# Shaping a minibinder against a P-II protein

The target is the nitrogen regulatory protein P-II from Spiroplasma. The site is a surface of beta strands carrying aromatic, small polar and positively charged side chains, and the binder is a 63-residue pair of helices joined by a loop. No binding measurements enter this document; every structure and outcome is predicted.

Target sequence: MLVKEKSNLLVVYLESGEDIEQQIQNIVREYKLIDAKITGYGYLQRMEYGVLAQVDPFFLSKILKEGLVTVTNINGLVDNRESSIMINAVDDKFERHQGRLISGIVVNSFNIILEIYKTE

Starting binder: MSIEEMMKELIRLMEQAIEHQEEFREAGEDDDDEFLKAWMAQAKLLEQIERLVEAIQEAKEKQ

Co-folded model of the target and the binder:
Amino acid sequence: MLVKEKSNLLVVYLESGEDIEQQIQNIVREYKLIDAKITGYGYLQRMEYGVLAQVDPFFLSKILKEGLVTVTNINGLVDNRESSIMINAVDDKFERHQGRLISGIVVNSFNIILEIYKTE
Amino acid sequence: MSIEEMMKELIRLMEQAIEHQEEFREAGEDDDDEFLKAWMAQAKLLEQIERLVEAIQEAKEKQ
């Protein structure tokens, strides 16, 4: 993982084998982030995400996609030191995958911007 | 545009997006304006891919 600081932005370059959620947690800890906006795009070899399966009671169904996916965007927040990321992707059969990101293993590259609003 | 034509265009756009992302990462833009320009160019290309996938899905549903 490579991180560059540009004004109030952290520009993050993830490499093959790194997990998006784990590296965001590492950045939050290392840079002492409280509040930030998360955007990005890239390529994954494995993606696990949640979709709303029912509302009463509230339940997320977990979906695992093994294989190449093109992530057209992630959008998320660091809110009071906790990250939450929504992901939009297209798989190798050109089917769409959308939901709350649980884990995403990078292949080739993945680029992320964190726009910092508040640090410790 | 036919489903076959949309699939060929989708493959072309995906190849273009892979190449541009590799170039962007390797260049390591230090100028903030050039960085934002390159970031937005990739984001626009990925948006085109997403819209085309939606169009393909809609066309398949009408069959």

Initially, binder helix 1 runs past target F94, Y43 and S109, the loop lies beside target K6, and helix 2 crosses target I113, Y41, T72 and R96. Each candidate is built from the running best and compared with it, and its substitutions carry forward only if it does better.

## The two helices and their connecting loop

What happens with M to K at position 7 and I to T at position 18, both in helix 1? The modelled interface deteriorates. K7 still touches target F94, while T18 exchanges packing against target Y43 for an added hydrogen bond. Both rings may prefer nonpolar neighbors, though the two effects cannot be separated.

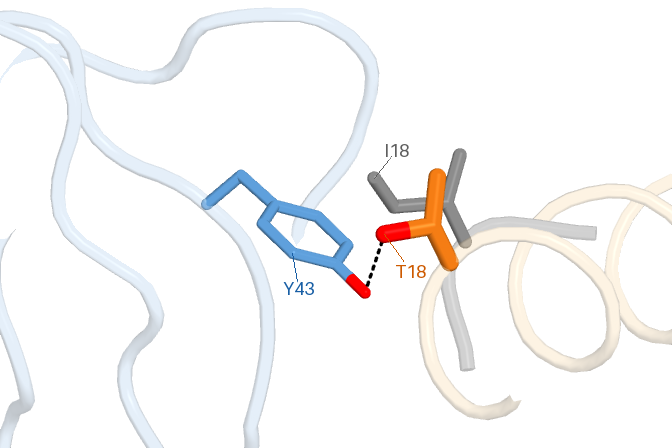
I to T at position 18 beside target Y43, with the old side chain gray, the new one orange and target residues blue. The close-ups each come from a single predicted structure, whose polar contacts are dashed; the discussion ignores those that don't recur across predictions.

How does Q to K at position 21 fare with E to D at position 54, one in each helix? The pair is computed to be strongly unfavorable. Q21 had rested against target Y41 and Y43 and hydrogen bonded to target S109, and E54 had formed a salt bridge with target R96. The candidate cannot be placed reliably, so a penalty for burying lysine's charge is only a possibility.

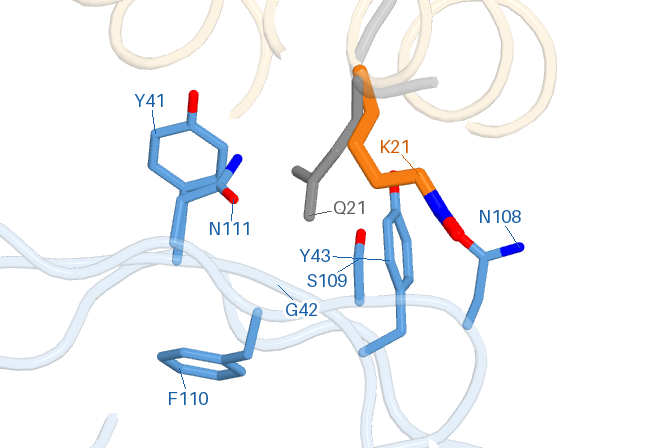
Q to K at position 21, with target Y41, Y43 and S109.

What of M to Y at position 14 in helix 1, with D to E at position 30 in the loop? The modelled interface deteriorates. M14 had lain against target T70 and F94, whereas D30 only grazed target K4 and K6. A rigid ring may fit less well than methionine, but there is no dependable pose to confirm it.

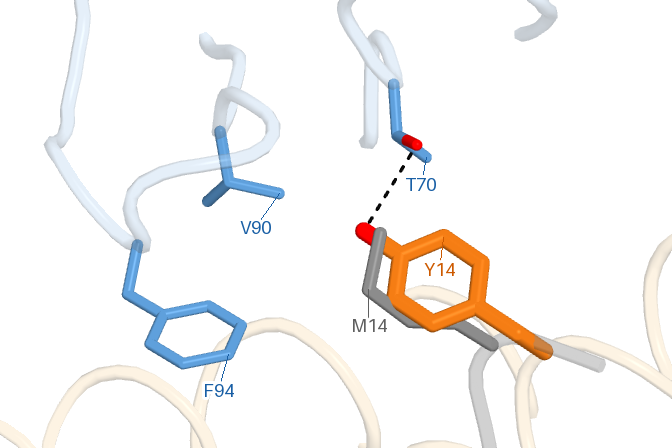
M to Y at position 14, with target T70, V90 and F94.

What follows from E to D at position 29 in the loop and E to W at position 50 in helix 2? The modelled interface improves, and this candidate becomes the running best. D29 keeps the backbone hydrogen bond to target K6, adding a salt bridge to target K4 and a hydrogen bond to target Y13. W50 gives up glutamate's polar bonds but spreads across target T72, N88, A89, V90, R96 and Q98. Either the loop's new anchoring or the broad ring could account for the gain.

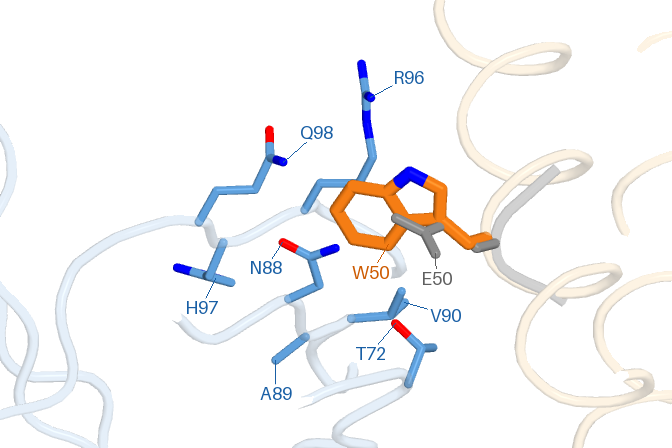
E to W at position 50, with target T72, N88, V90, R96 and Q98.

## Around the target's aromatic side chains

How does helix 1 take M to R at position 14 and Q to M at position 21? The modelled interface deteriorates sharply. M21 loses the hydrogen bond to target S109 but extends its packing to target F110 and N111. R14 still meets target F94, and its charge may be costly where methionine sat, though this pair does not isolate it.

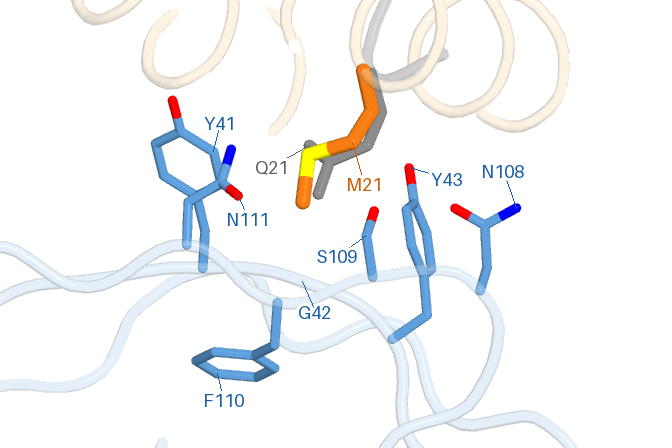
Q to M at position 21, with target Y41, Y43, S109 and N111.

In helix 2, what comes of L to F at position 46 and V to A at position 53? Together they are computed to be unfavorable. F46 adds target Y43 and T70 to leucine's partners, Y41 and T72, and A53 still reaches target V90 and R96. Binder D29 loses its bond to target Y13, but the contacts offer no clear explanation.

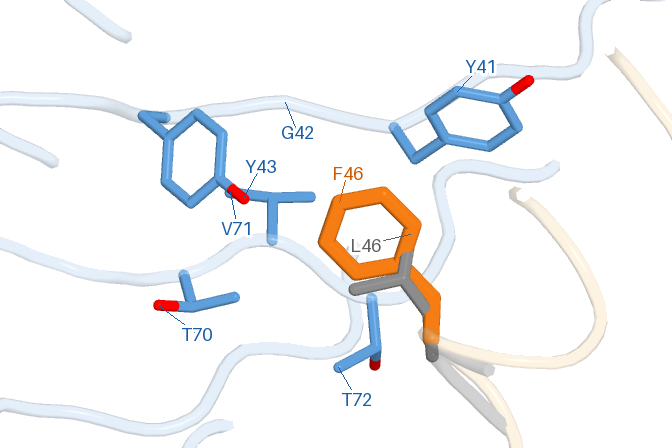
L to F at position 46, with target Y41, Y43, T70 and T72.

What if M to K at position 7 accompanies G to T at position 28, in the loop? The modelled interface deteriorates. Neither residue at position 28 holds a steady target contact. K7 stays against target F94, but binder M14 shifts from that ring to target V90. Lysine may unsettle this nonpolar cluster, or the loop may miss glycine's flexibility.

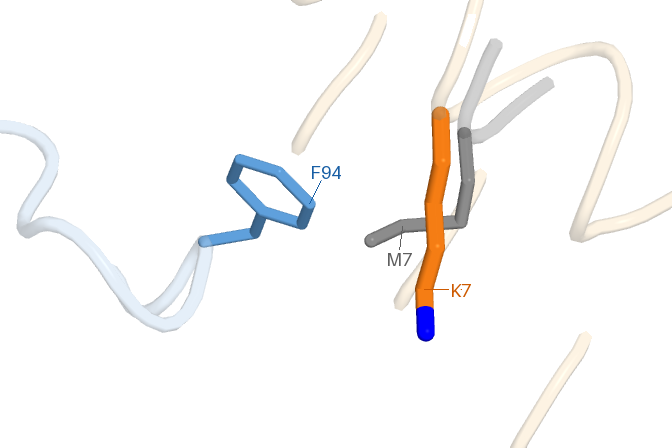
M to K at position 7, with target F94.

How does L to F at position 46 do alongside L to V at position 10, in helix 1? The modelled interface is about as good as before, so neither is kept. V10 maintains contact with target F94, and F46 again reaches target Y43 and T70. Losses elsewhere, including binder M14 against target F94, may offset the wider coverage.

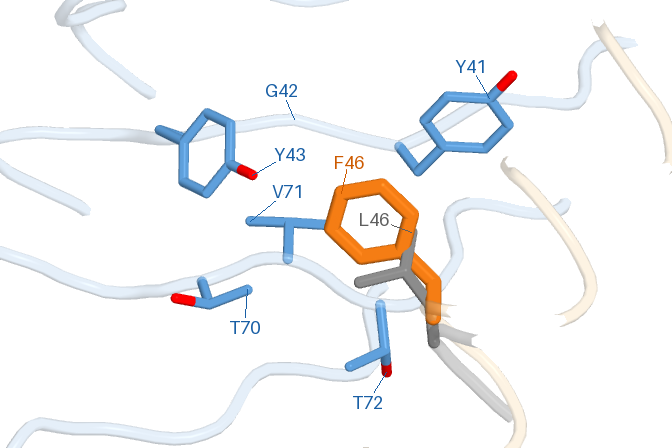
L to F at position 46, near target Y41, Y43, T70 and T72.

What results from L to I at position 10 and F to L at position 24, both in helix 1? The pair is computed to be roughly neutral, and the running best stands. I10 still meets target F94, while position 24 switches from target N111 to Y41. Both positions seem to tolerate some variation in nonpolar shape.

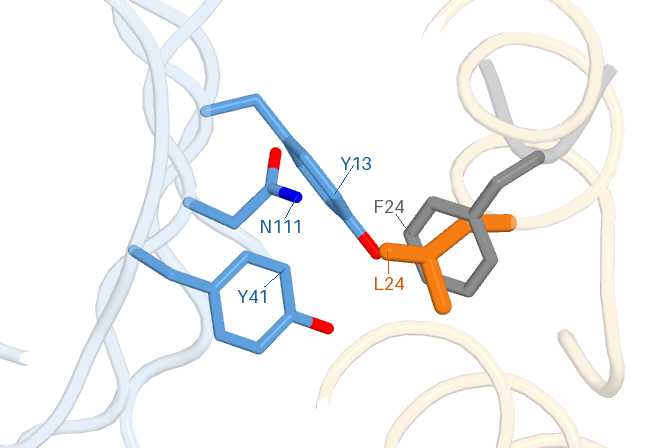
F to L at position 24, with target Y13, Y41 and N111.

What about combining M to K at position 7, L to F at position 46 and E to Q at position 54? This candidate is computed to be unfavorable. F46 makes its wider contacts, but neutral Q54 loses the salt bridge to target R96, and binder M14 leaves target F94. Every candidate with K7 so far has lost ground, which casts suspicion on lysine beside that ring.

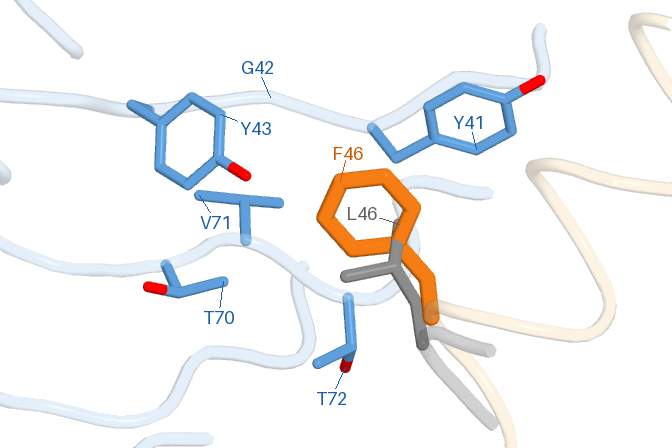
L to F at position 46, beside target Y41, Y43, T70 and T72.

How do M to E at position 7 and Q to Y at position 21 work out? The modelled interface deteriorates greatly. No trustworthy arrangement of the complex emerges, so the new contacts are unknown. Glutamate may suit target F94 poorly, and a rigid tyrosine may crowd the space beside target Y41 and Y43.

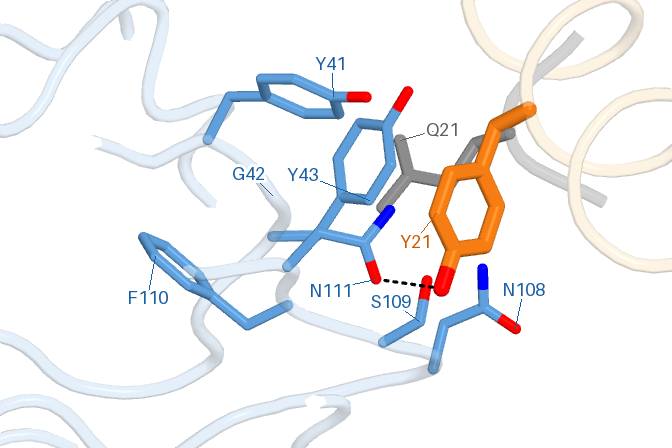
Q to Y at position 21, with target Y41, Y43 and S109.

What is the effect of I to W at position 18, R to L at position 25 and E to D at position 54? The modelled interface holds about level, and none is carried forward. W18 reaches beyond target Y43 to L68 and N108, and D54 preserves the salt bridge to target R96. In helix 1, L25 forfeits arginine's salt bridge to target E15, so gains and losses may cancel.

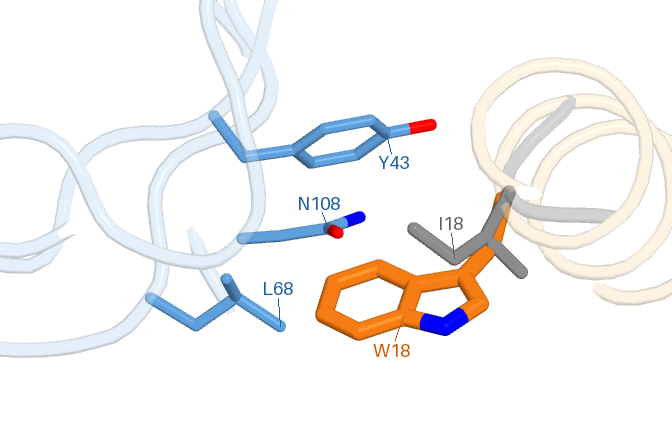
I to W at position 18, with target Y43, L68 and N108.

## The center of the sheet and its flanks

What happens with A to G at position 17 in helix 1 and F to L at position 35 in helix 2? The result is computed to be highly unfavorable. A17 had only brushed target Y43, while F35 had covered target K6, V11 and I113. The candidate's placement is uncertain, but glycine could weaken the helix and leucine could underfill that patch.

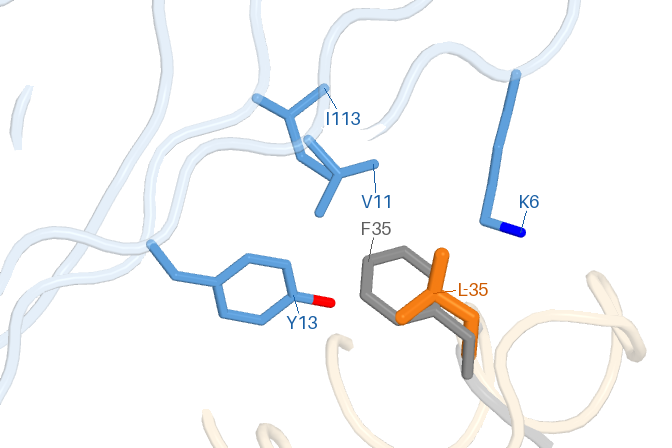
F to L at position 35, with target K6, V11 and I113.

How does Q to M at position 21 fare with two helix 2 substitutions, L to Y at position 36 and Q to E at position 57? The combination is computed to be favorable, and all three enter the running best. M21 lies against target Y41, Y43, S109 and N111. Y36 reaches target L9, where leucine had no steady partner, and E57 replaces a hydrogen bond to target R96 with a salt bridge. No single substitution can claim the gain, but M21's presence here suggests that R14 was the liability in their earlier pairing.

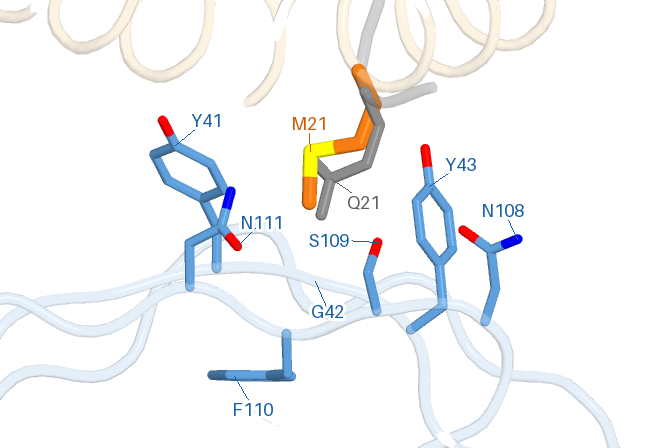
Q to M at position 21, among target Y41, Y43, S109 and N111.

What comes of pairing I to W at position 18 with L to F at position 46? The modelled interface improves, giving a new running best. W18 covers target Y43 and N108 and restores a backbone hydrogen bond to that tyrosine, while F46 spans target Y41, Y43, T70 and T72. Nearby, binder A43 and I49 gain contact with target Y41 and T72, respectively. Both substitutions appeared in earlier candidates that brought no gain, so their value probably depends on what accompanies them.

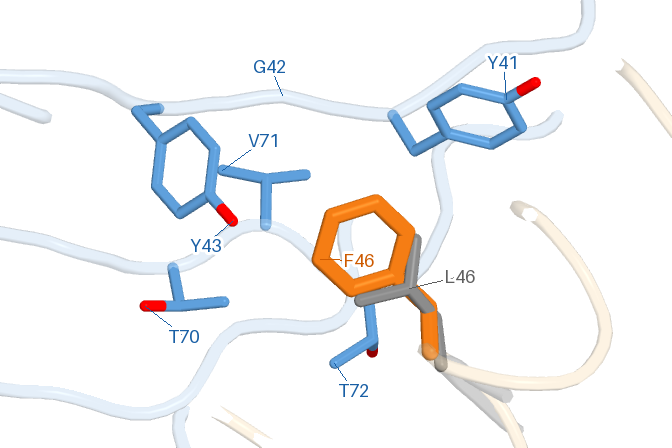
L to F at position 46, among target Y41, Y43, T70 and T72.

What do G to T at position 28 and V to A at position 53 do together? They are computed to make little difference and are not kept. T28 finds no lasting partner, and A53 retains valine's contacts with target V90 and R96. Binder I49 gains target V90 as binder W50 loses it, suggesting that packing is merely redistributed.

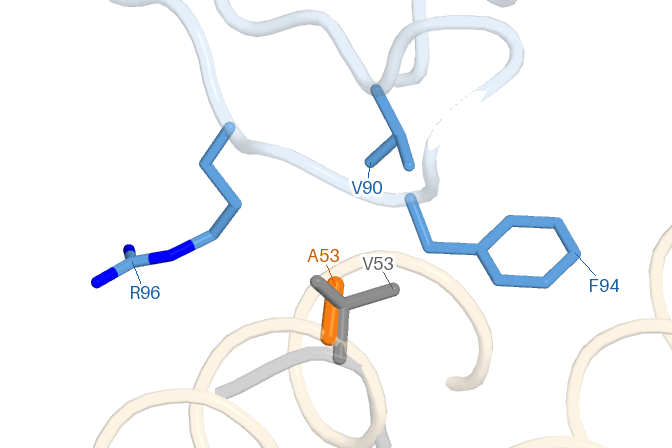
V to A at position 53, with target V90, F94 and R96.

How does helix 2 respond to Q to V at position 42 and F to Q at position 46? The modelled interface deteriorates severely. Both old side chains had leaned on target Y41, and their replacements cannot be located with confidence. Glutamine probably serves the aromatic center poorly, and valine is also less suited to a helix.

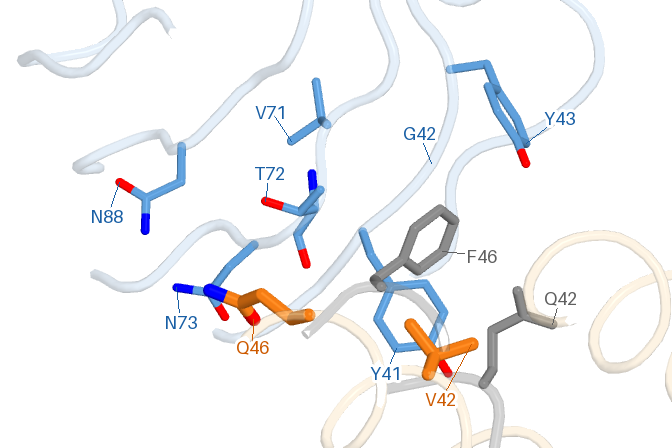
F to Q at position 46 and Q to V at position 42, overlaid on the earlier design's pose, with target Y41, Y43 and T72.

What follows from W to L at position 18 and W to Y at position 50? The pair is computed to be unfavorable. L18 keeps target Y43 but loses N108. Y50 gains a hydrogen bond to target Q98 yet no longer covers target A89 and V90. The new bond apparently does not repay the surface lost with the tryptophans.

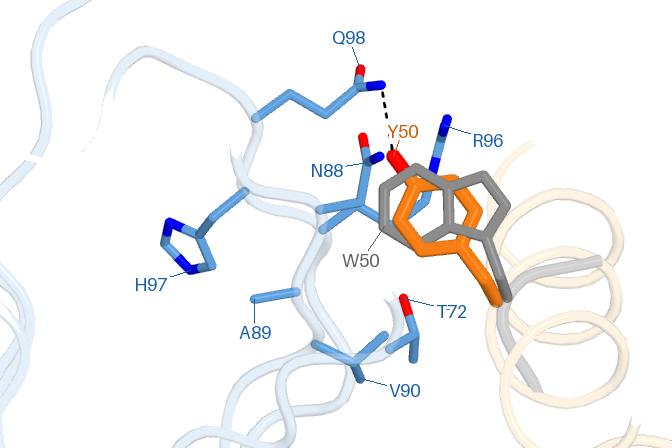
W to Y at position 50, with target T72, N88, V90, R96 and Q98.

What happens when M to K at position 7 joins M to R at position 14? The modelled interface deteriorates. K7 remains on target F94, but R14 leaves target T70 and F94 for L68 and a backbone hydrogen bond to target Y43. As before, charged residues seem to be poor replacements for these methionines.

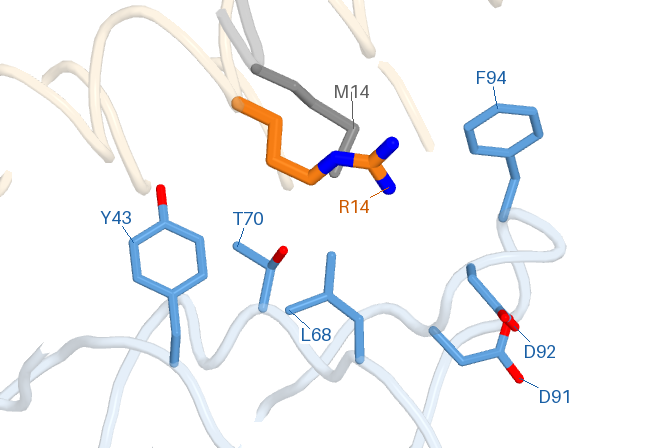
M to R at position 14, with target Y43, L68, T70 and F94.

## The whole interface

The best design overall carries W18, M21, D29, Y36, F46, W50 and E57, and its confidently modelled interface is far better than that of the start.

Final binder: MSIEEMMKELIRLMEQAWEHMEEFREAGDDDDDEFYKAWMAQAKLFEQIWRLVEAIEEAKEKQ

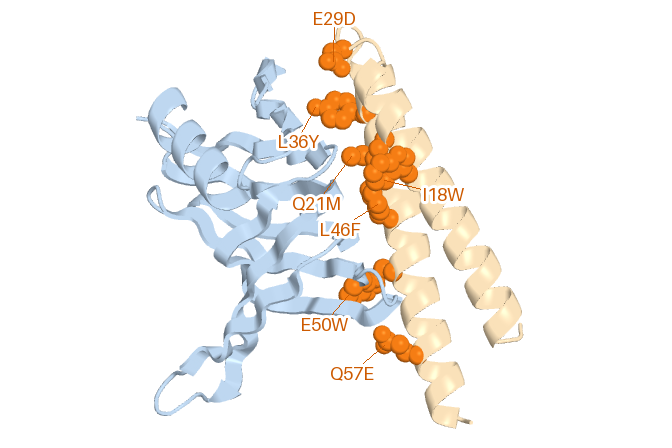
The final complex, with the target pale blue, the binder pale orange and side chains that differ from the start as orange spheres.

The predictions favor broad aromatic coverage of the strands: binder F35 on target V11 and I113, W39 and F46 around target Y41, W18 on target Y43, and W50 across target T72, V90 and R96. Binder Y36 extends that coverage to target L9. Position 21 suits a flexible, uncharged methionine or glutamine, and positions 7, 10 and 14 suit nonpolar side chains around target F94.

At the ends of the site, the predictions favor acids facing positive charges: binder D29 and D32 by target K4 and K6, and binder E54 and E57 by target R96. They lean against charges at binder positions 7, 14 and 21, tyrosine at 14 or 21, glycine within helix 1, and smaller or more polar replacements for the aromatic residues. Because every candidate combines substitutions, these preferences for individual positions remain inferences.